Target, an actinomycete HTH TetR-type domain-containing protein: MPYHHGNLREALIAAAAELAAEHGPDAVVLREAARRVGVSHNAAYRHFADRDALLRAVSARAMTEFGRLVADRVTEAATGDSMEAAMARLEASGRAYVEFATTRPGLFRMVCIWSLGSITPDDDVRHPYVQLSERLDELVATGAITPARRQNAEIGAWSAVHGFAMLVLDGPLSAASPAEREVGLAEVLRMVREGI

Starting binder, a nanobody: QVQLQESGGGLVQAGGSLRLSCAASGSFRLILNMGWYRQAPGKQRELVAAINFFGYTEYANSVKGRFTISRDNAANTVYLQMNSLKPEDTAVYYCNVLALLTGSKLEEYWGQGTQVTVSS

Predicted structure:
Amino acid sequence: MPYHHGNLREALIAAAAELAAEHGPDAVVLREAARRVGVSHNAAYRHFADRDALLRAVSARAMTEFGRLVADRVTEAATGDSMEAAMARLEASGRAYVEFATTRPGLFRMVCIWSLGSITPDDDVRHPYVQLSERLDELVATGAITPARRQNAEIGAWSAVHGFAMLVLDGPLSAASPAEREVGLAEVLRMVREGI
Amino acid sequence: QVQLQESGGGLVQAGGSLRLSCAASGSFRLILNMGWYRQAPGKQRELVAAINFFGYTEYANSVKGRFTISRDNAANTVYLQMNSLKPEDTAVYYCNVLALLTGSKLEEYWGQGTQVTVSS
Repeated sequence: MPYHHGNLREALIAAAAELAAEHGPDAVVLREAARRVGVSHNAAYRHFADRDALLRAVSARAMTEFGRLVADRVTEAATGDSMEAAMARLEASGRAYVEFATTRPGLFRMVCIWSLGSITPDDDVRHPYVQLSERLDELVATGAITPARRQNAEIGAWSAVHGFAMLVLDGPLSAASPAEREVGLAEVLRMVREGI
Repeated sequence: QVQLQESGGGLVQAGGSLRLSCAASGSFRLILNMGWYRQAPGKQRELVAAINFFGYTEYANSVKGRFTISRDNAANTVYLQMNSLKPEDTAVYYCNVLALLTGSKLEEYWGQGTQVTVSS
């Protein structure tokens, strides 16, 4: 008895998420997810009324994966309440954004570019944008940035790393070496750190 | 707390146009995603068009080429220009936003809905 038949809904979401990761959101098709899981179209239909329902579930899974990556990289970067630790965590969150875009480009496009309306993570995973807000609040608490500069800091920080990710995915940095990309990312993160 | 003010619905003949608007006001740091959903009698609510913070858009296949979503970030307002309207576009249209609030909270808000009726 196949293990995944005990939780068919999750198996279908996982298969569809890999379709999206490999080929982007346009590859998410209920029949293909069902085929990969080894079940009939009718069995899959009992869980997802149409493609849009499947896409919403896959998008929530992708946002969950993104949020977990950000949290993991932030935790790995630093602990404690110092200004240096708070800055390291902010930098790690920016690096995680670009890491998600470059290692999971189909999922990145689904949740950060090709919005399907409002998407939130499943489980207790915090949304990446909530996590960014938390990192900026930490900087205020340490005195690294003033409340006045905090006011609109998400826009600047988010736009900087998003712009870099797009240059790598669809722009002139798509052919750049890992070393060239790292030089560019370090400069973007320096500008965010110094400009906030 | 975010409030949504929808406008622009009504009755129109097939082939006509309408422009929906939805203005977000209240206490928030920024609006991440904005979009329009619709629900016809006896049908499930479906996404019509969405636009994210960076201006990237998505459309339902049934409205591509006829509808255009746009947003004015200074006014926190989303628009849906609906051209070449068909009777099958008849539905209640709902504004939807995802807002980042103070206190590191992310909340979804729905408009009251505005009726669009396309007569043959």

The largely helical site includes a polar stretch from the target's Tyr129 to Asp137, a more hydrophobic patch around Ile155, Trp158 and His162, and a loop from Ser115 to Ser118. Numbering is sequential along each chain, not by antibody convention. Residues numbered 112 or higher here are the target's, and lower ones are the binder's unless stated.

All structures and binding effects here come from computer prediction rather than laboratory measurement. Each mutant is made from, and compared with, the template: the best design so far.

## Mutant 1

Q: Would serine in place of Phe54, in CDR2, change binding?

A: Yes, it is predicted to weaken it. Phenylalanine rests against the target's Trp158 and His162, whereas small, polar serine finds no lasting partner. The binder shifts and loses hydrogen bonds to Ser115 and Ser118.

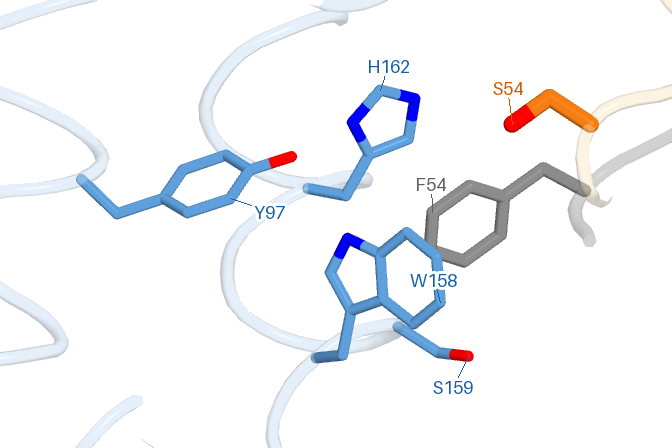
Serine in place of Phe54 near the target's Trp158 and His162, with the old side chain gray, the new orange and target residues blue. Dashes in these pictures mark polar contacts in a single prediction; the text follows the consensus of the predictions, so the two can differ.

## Mutant 2

Q: Tighter or looser binding with leucine in place of Tyr56, in CDR2?

A: Looser, in the model. Contact moves from the target's Ile113 to Cys112, and hydrogen bonds from Asn52 and Asn96 disappear. The longer aromatic side chain may seat this loop better.

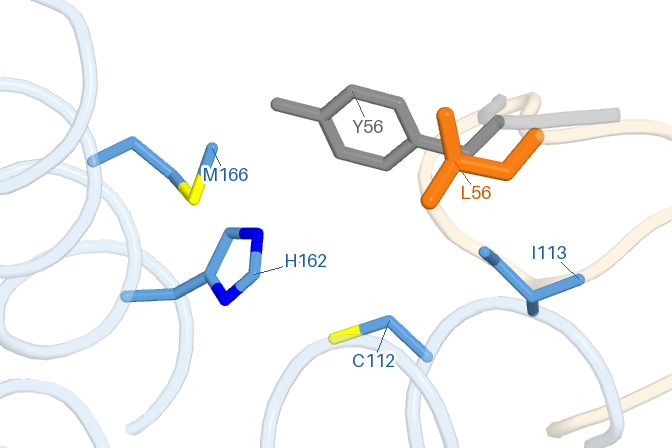
Leucine in place of Tyr56, with the target's Cys112 and Ile113.

## Mutant 3

Q: Does glycine in place of Ser104, in CDR3, undermine the template's binding?

A: Yes, by prediction. Serine hydrogen-bonds to the target's Ser133 and Asp137 and touches Glu134, while glycine only grazes the helix. A new bond from Arg29 to Ser133 apparently cannot compensate.

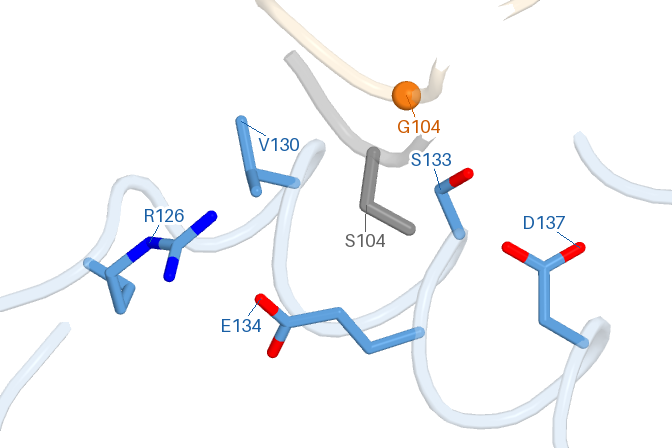
Glycine in place of Ser104, with the target's Ser133, Glu134 and Asp137.

## Mutant 4

Q: Does isoleucine in place of Asn52, in CDR2, give a tighter hold?

A: Seemingly not; the predicted grip loosens greatly. Asparagine hydrogen-bonds to the backbone of the target's Ile113, which isoleucine's side chain cannot do. It meets Cys112 instead, and CDR3 loses contacts with Ser118 and Val130.

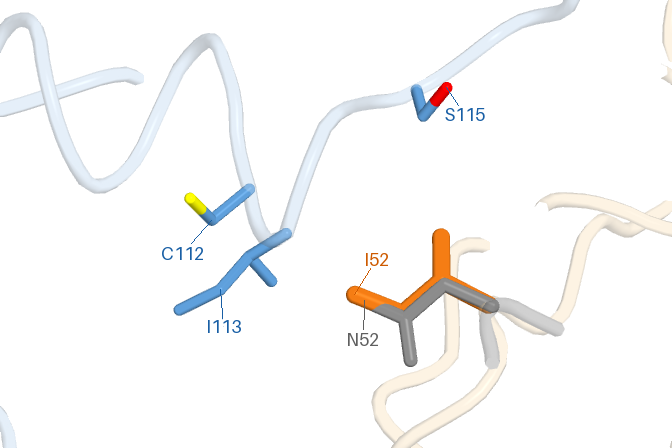
Isoleucine in place of Asn52, with the target's Cys112, Ile113 and Ser115.

## Mutant 5

Q: How does glutamate in place of Ser104 change binding?

A: It leaves predicted binding about as is. Serine's hydrogen bonds give way to a backbone bond with the target's Arg126 and contact along the helix. These may offset repulsion from the acidic Glu134 and Asp137.

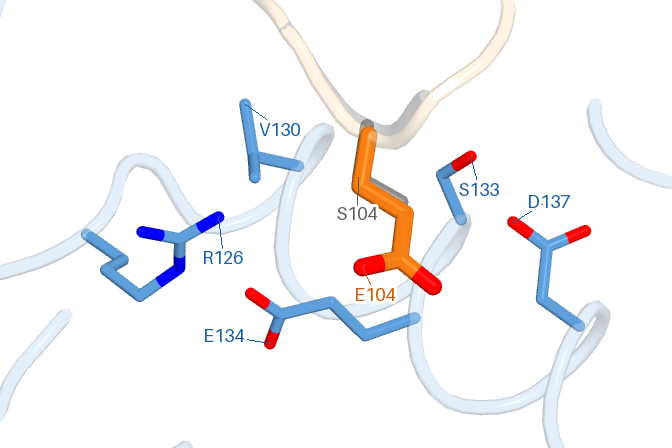
Glutamate in place of Ser104, with the target's Arg126, Glu134 and Asp137.

## Mutant 6

Q: Would arginine in place of Leu106, in CDR3, make a difference?

A: Yes, predicted binding is far weaker. Leucine lies against the target's His127 and Val130, a spot that probably suits a long, charged side chain poorly. The mutant cannot be placed reliably, so its contacts are unknown.

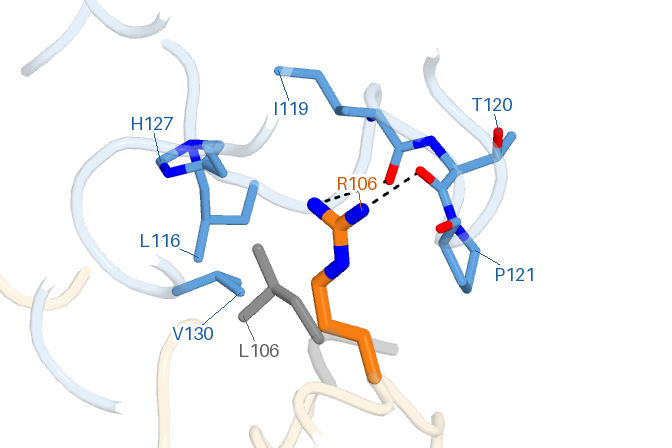
Arginine in place of Leu106, with the target's His127 and Val130.

## Mutant 7

Q: Tighter or looser with isoleucine in place of Ser104?

A: Far looser, the model suggests. No dependable binding arrangement emerges. Branching beside the backbone might crowd the target's helix in a way that flexible glutamate avoids.

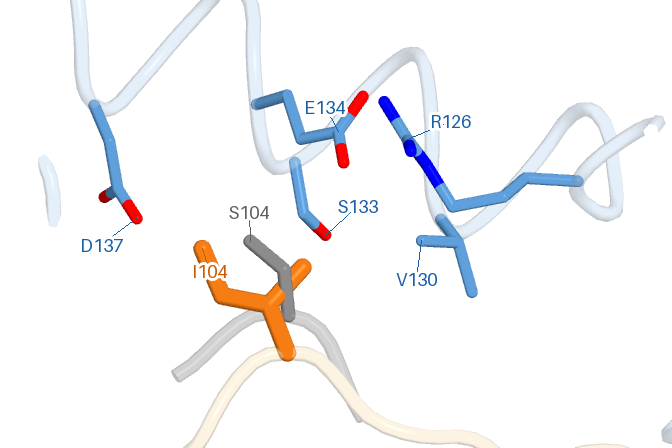
Isoleucine in place of Ser104, with the target's Val130, Ser133 and Glu134.

## Mutant 8

Q: Does serine in place of Val97, in CDR3, undermine binding?

A: No, the mutant is predicted to keep pace. Both residues merely brush the target's Ser118, so little seems at stake.

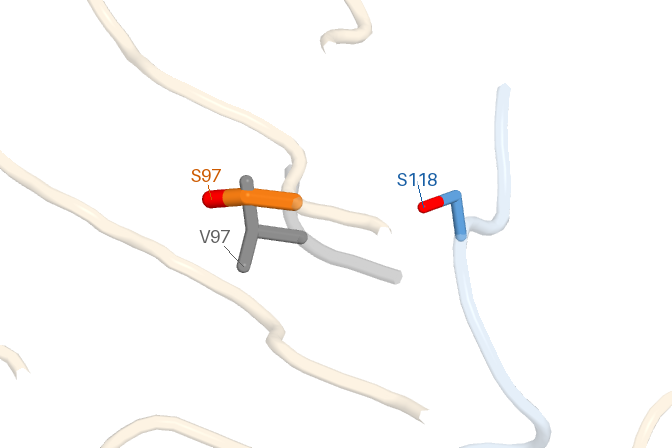
Serine in place of Val97, with the target's Ser118.

## Mutant 9

Q: Does proline in place of Ser104 give a tighter hold?

A: Seemingly yes; predicted binding improves, and this mutant becomes the template. Proline gives up serine's side-chain hydrogen bonds but nestles against the target's Val130, Ser133 and Glu134. Arg29 gains a bond to Ser133, as it does with glycine, so proline's fit and rigidity are the likelier explanation.

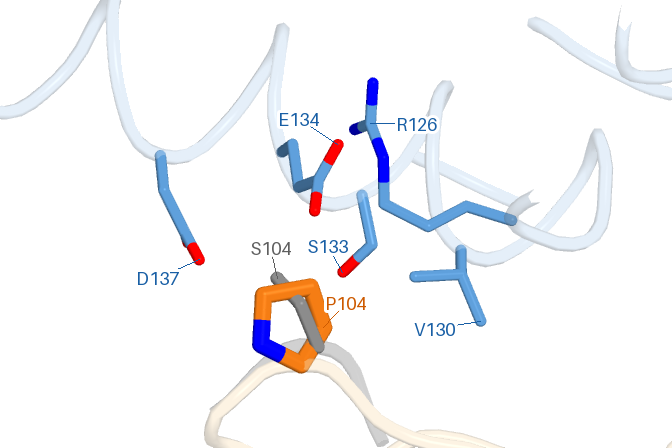
Proline in place of Ser104, with the target's Val130, Ser133 and Glu134.

## Mutant 10

Q: How does serine in place of Arg29, in CDR1, change binding?

A: It sharply erodes predicted binding. Despite the target's positive Arg150 nearby, arginine forms a salt bridge with Asp137 and a hydrogen bond with Ser133. Short, neutral serine makes neither and only skims Asn152 and Glu154.

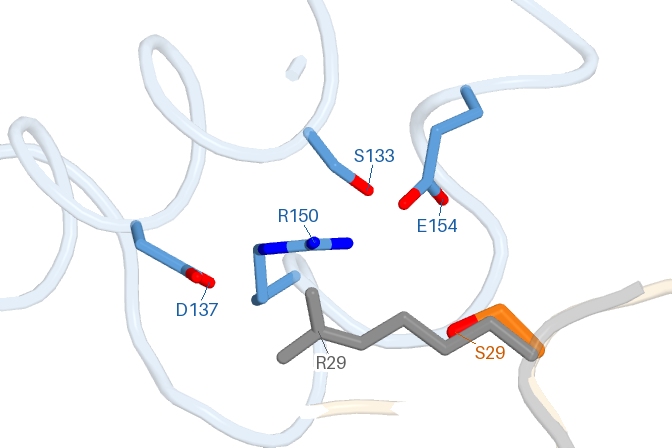
Serine in place of Arg29, with the target's Ser133, Asp137 and Arg150.

## Mutant 11

Q: Would histidine in place of Arg29 alter binding?

A: Yes, the mutant is expected to bind more weakly. Histidine hydrogen-bonds to the target's Arg150 and touches Glu154, which may explain why it costs less than serine. The links to Asp137 and Ser133 are still lost.

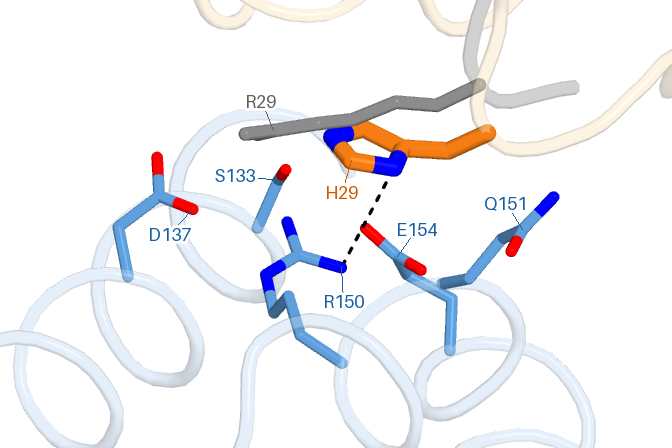
Histidine in place of Arg29, with the target's Asp137, Arg150 and Glu154.

## Mutant 12

Q: Tighter or looser with proline in place of Arg29?

A: Much looser, by prediction. The model finds no trustworthy placement. Proline cannot form the salt bridge to the target's Asp137 and may also distort CDR1.

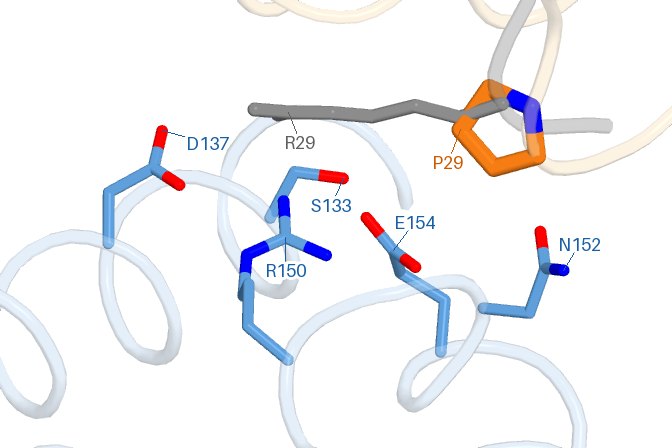
Proline in place of Arg29, with the target's Ser133 and Asp137.

## Mutant 13

Q: Does leucine in place of Phe53, in CDR2, undermine binding?

A: No, it keeps pace in the model, and the template retains Phe53. Leucine loses the target's Trp158 but still touches Ile155, suggesting that a ring is not essential here.

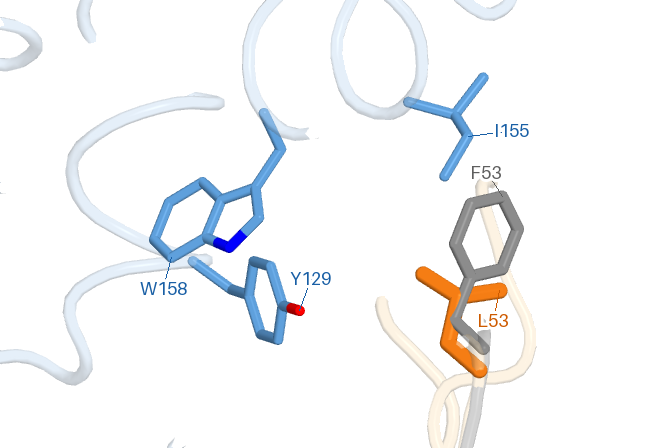
Leucine in place of Phe53, with the target's Ile155 and Trp158.

## Mutant 14

Q: Does phenylalanine in place of Leu32, in CDR1, give a tighter hold?

A: Seemingly not; the modelled grip loosens. Both side chains meet the target's Tyr129 and Trp158, but contacts with Ser115 and Ser118 vanish, and Glu58 nears the target's similarly charged Asp52. The larger ring may nudge the binder out of position.

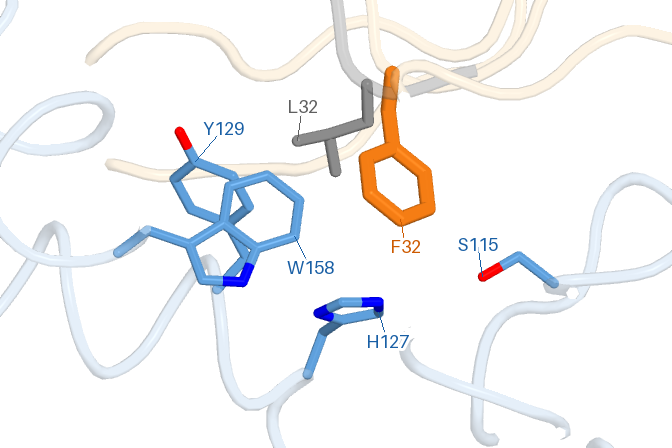
Phenylalanine in place of Leu32, with the target's Tyr129 and Trp158.

## Mutant 15

Q: How does valine in place of Asn33, in CDR1, change binding?

A: It boosts predicted binding, and Val33 joins Pro104 in the template. Asparagine hydrogen-bonds to the target's Ser115 and Gly117, while valine just brushes Leu116. The benefit may be indirect: Asn52 trades its Ile113 bond for contact with Leu116, and Tyr56 now leans on His162 and hydrogen-bonds to it.

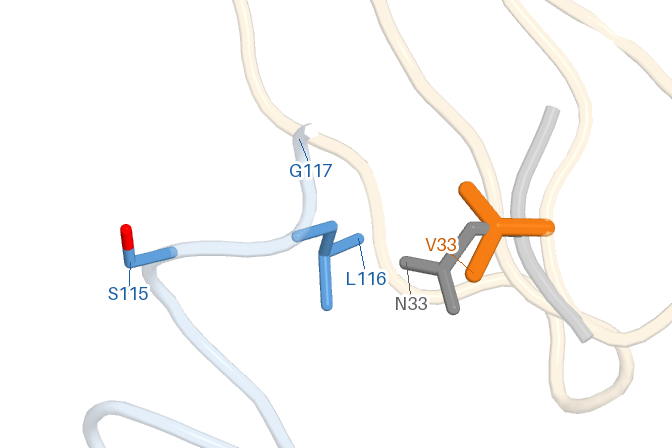
Valine in place of Asn33, with the target's Ser115, Leu116 and Gly117.

## Mutant 16

Q: Would histidine in place of Phe54 affect binding?

A: Yes, it is predicted to weaken it greatly. Histidine keeps the target's Trp158 and His162, even hydrogen-bonding to Trp158, but loses Ser159. Asn52 and Glu58 also lose contact with Leu116. Together with the serine result, this suggests a need for a large nonpolar ring.

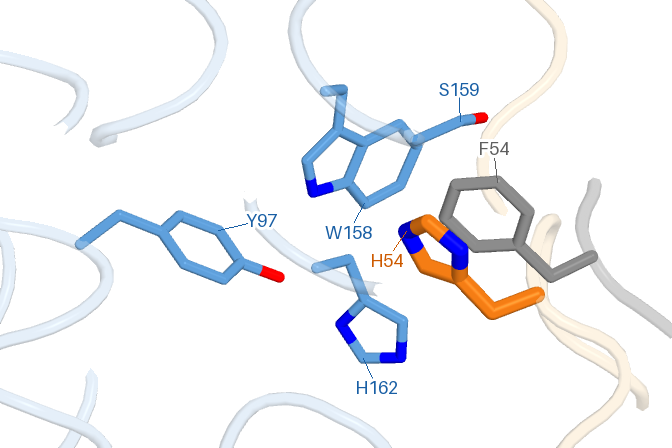
Histidine in place of Phe54, with the target's Trp158, Ser159 and His162.

## Mutant 17

Q: Tighter or looser with alanine in place of Pro104?

A: Looser, as computed. Alanine keeps the target's Glu134 but loses Val130, Ser133 and the backbone bond to Arg126. Arg29 also lets go of Ser133. A methyl group apparently cannot replace proline's ring.

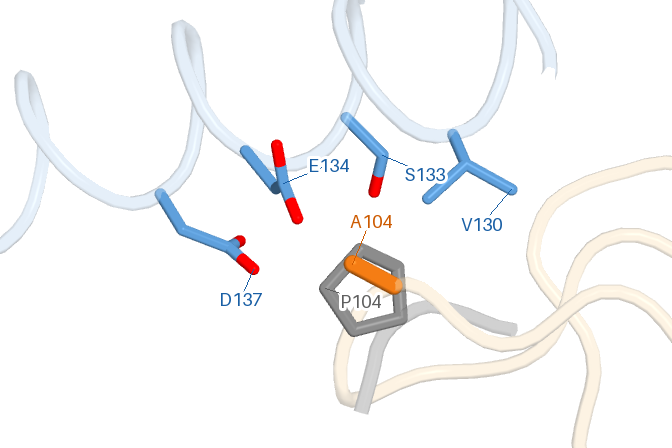
Alanine in place of Pro104, with the target's Val130, Ser133 and Glu134.

## Mutant 18

Q: Does methionine in place of Phe53 undermine binding?

A: Yes, severely, by prediction. Methionine leaves the target's Ile155 for Tyr129 and Trp158, and Tyr56 loses His162, although Glu58 gains a salt bridge with the target's Arg56. Since the tolerated leucine keeps Ile155, that contact may matter more than hydrophobicity alone.

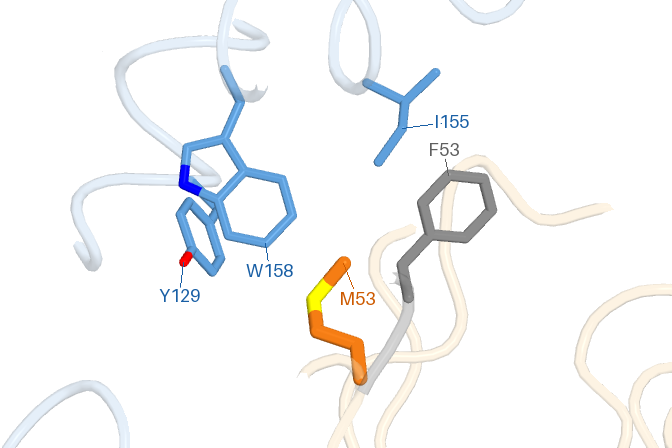
Methionine in place of Phe53, with the target's Tyr129, Ile155 and Trp158.

## The final design

The best design carries two mutations, proline in place of Ser104 and valine in place of Asn33. It is predicted to bind far better than the starting nanobody, with a confidently modelled interface.

Final sequence: QVQLQESGGGLVQAGGSLRLSCAASGSFRLILVMGWYRQAPGKQRELVAAINFFGYTEYANSVKGRFTISRDNAANTVYLQMNSLKPEDTAVYYCNVLALLTGPKLEEYWGQGTQVTVSS

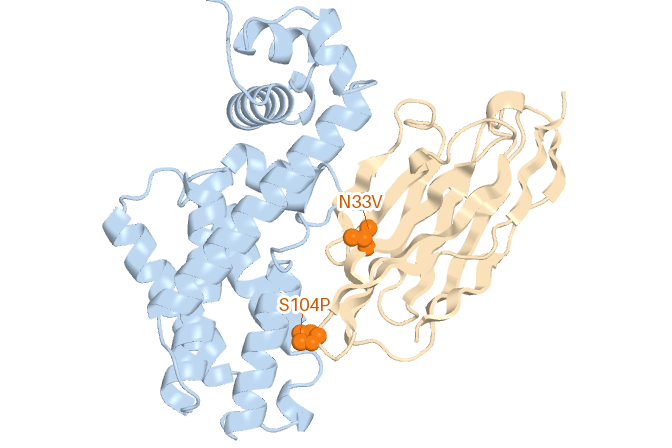
The final complex, with the target pale blue, the binder pale orange and the changed side chains as orange spheres.

## What this target wants

At the hydrophobic patch, the predictions favor Phe54 against the target's Trp158 and His162, Tyr56 beside Ile113 and His162, and phenylalanine or leucine at 53 reaching Ile155. Along the polar helix, they favor Arg29 paired with Asp137, compact Pro104 against Val130 and Ser133, and leucines at 32 and 106 beside Tyr129 and Val130, respectively. Near the target's loop, they prefer valine to asparagine at 33, despite the lost hydrogen bonds, and asparagine to isoleucine at 52.

They argue against polar replacements at 54, leucine at 56, methionine at 53, phenylalanine at 32, arginine at 106, giving up Arg29, and glycine, alanine or isoleucine at 104.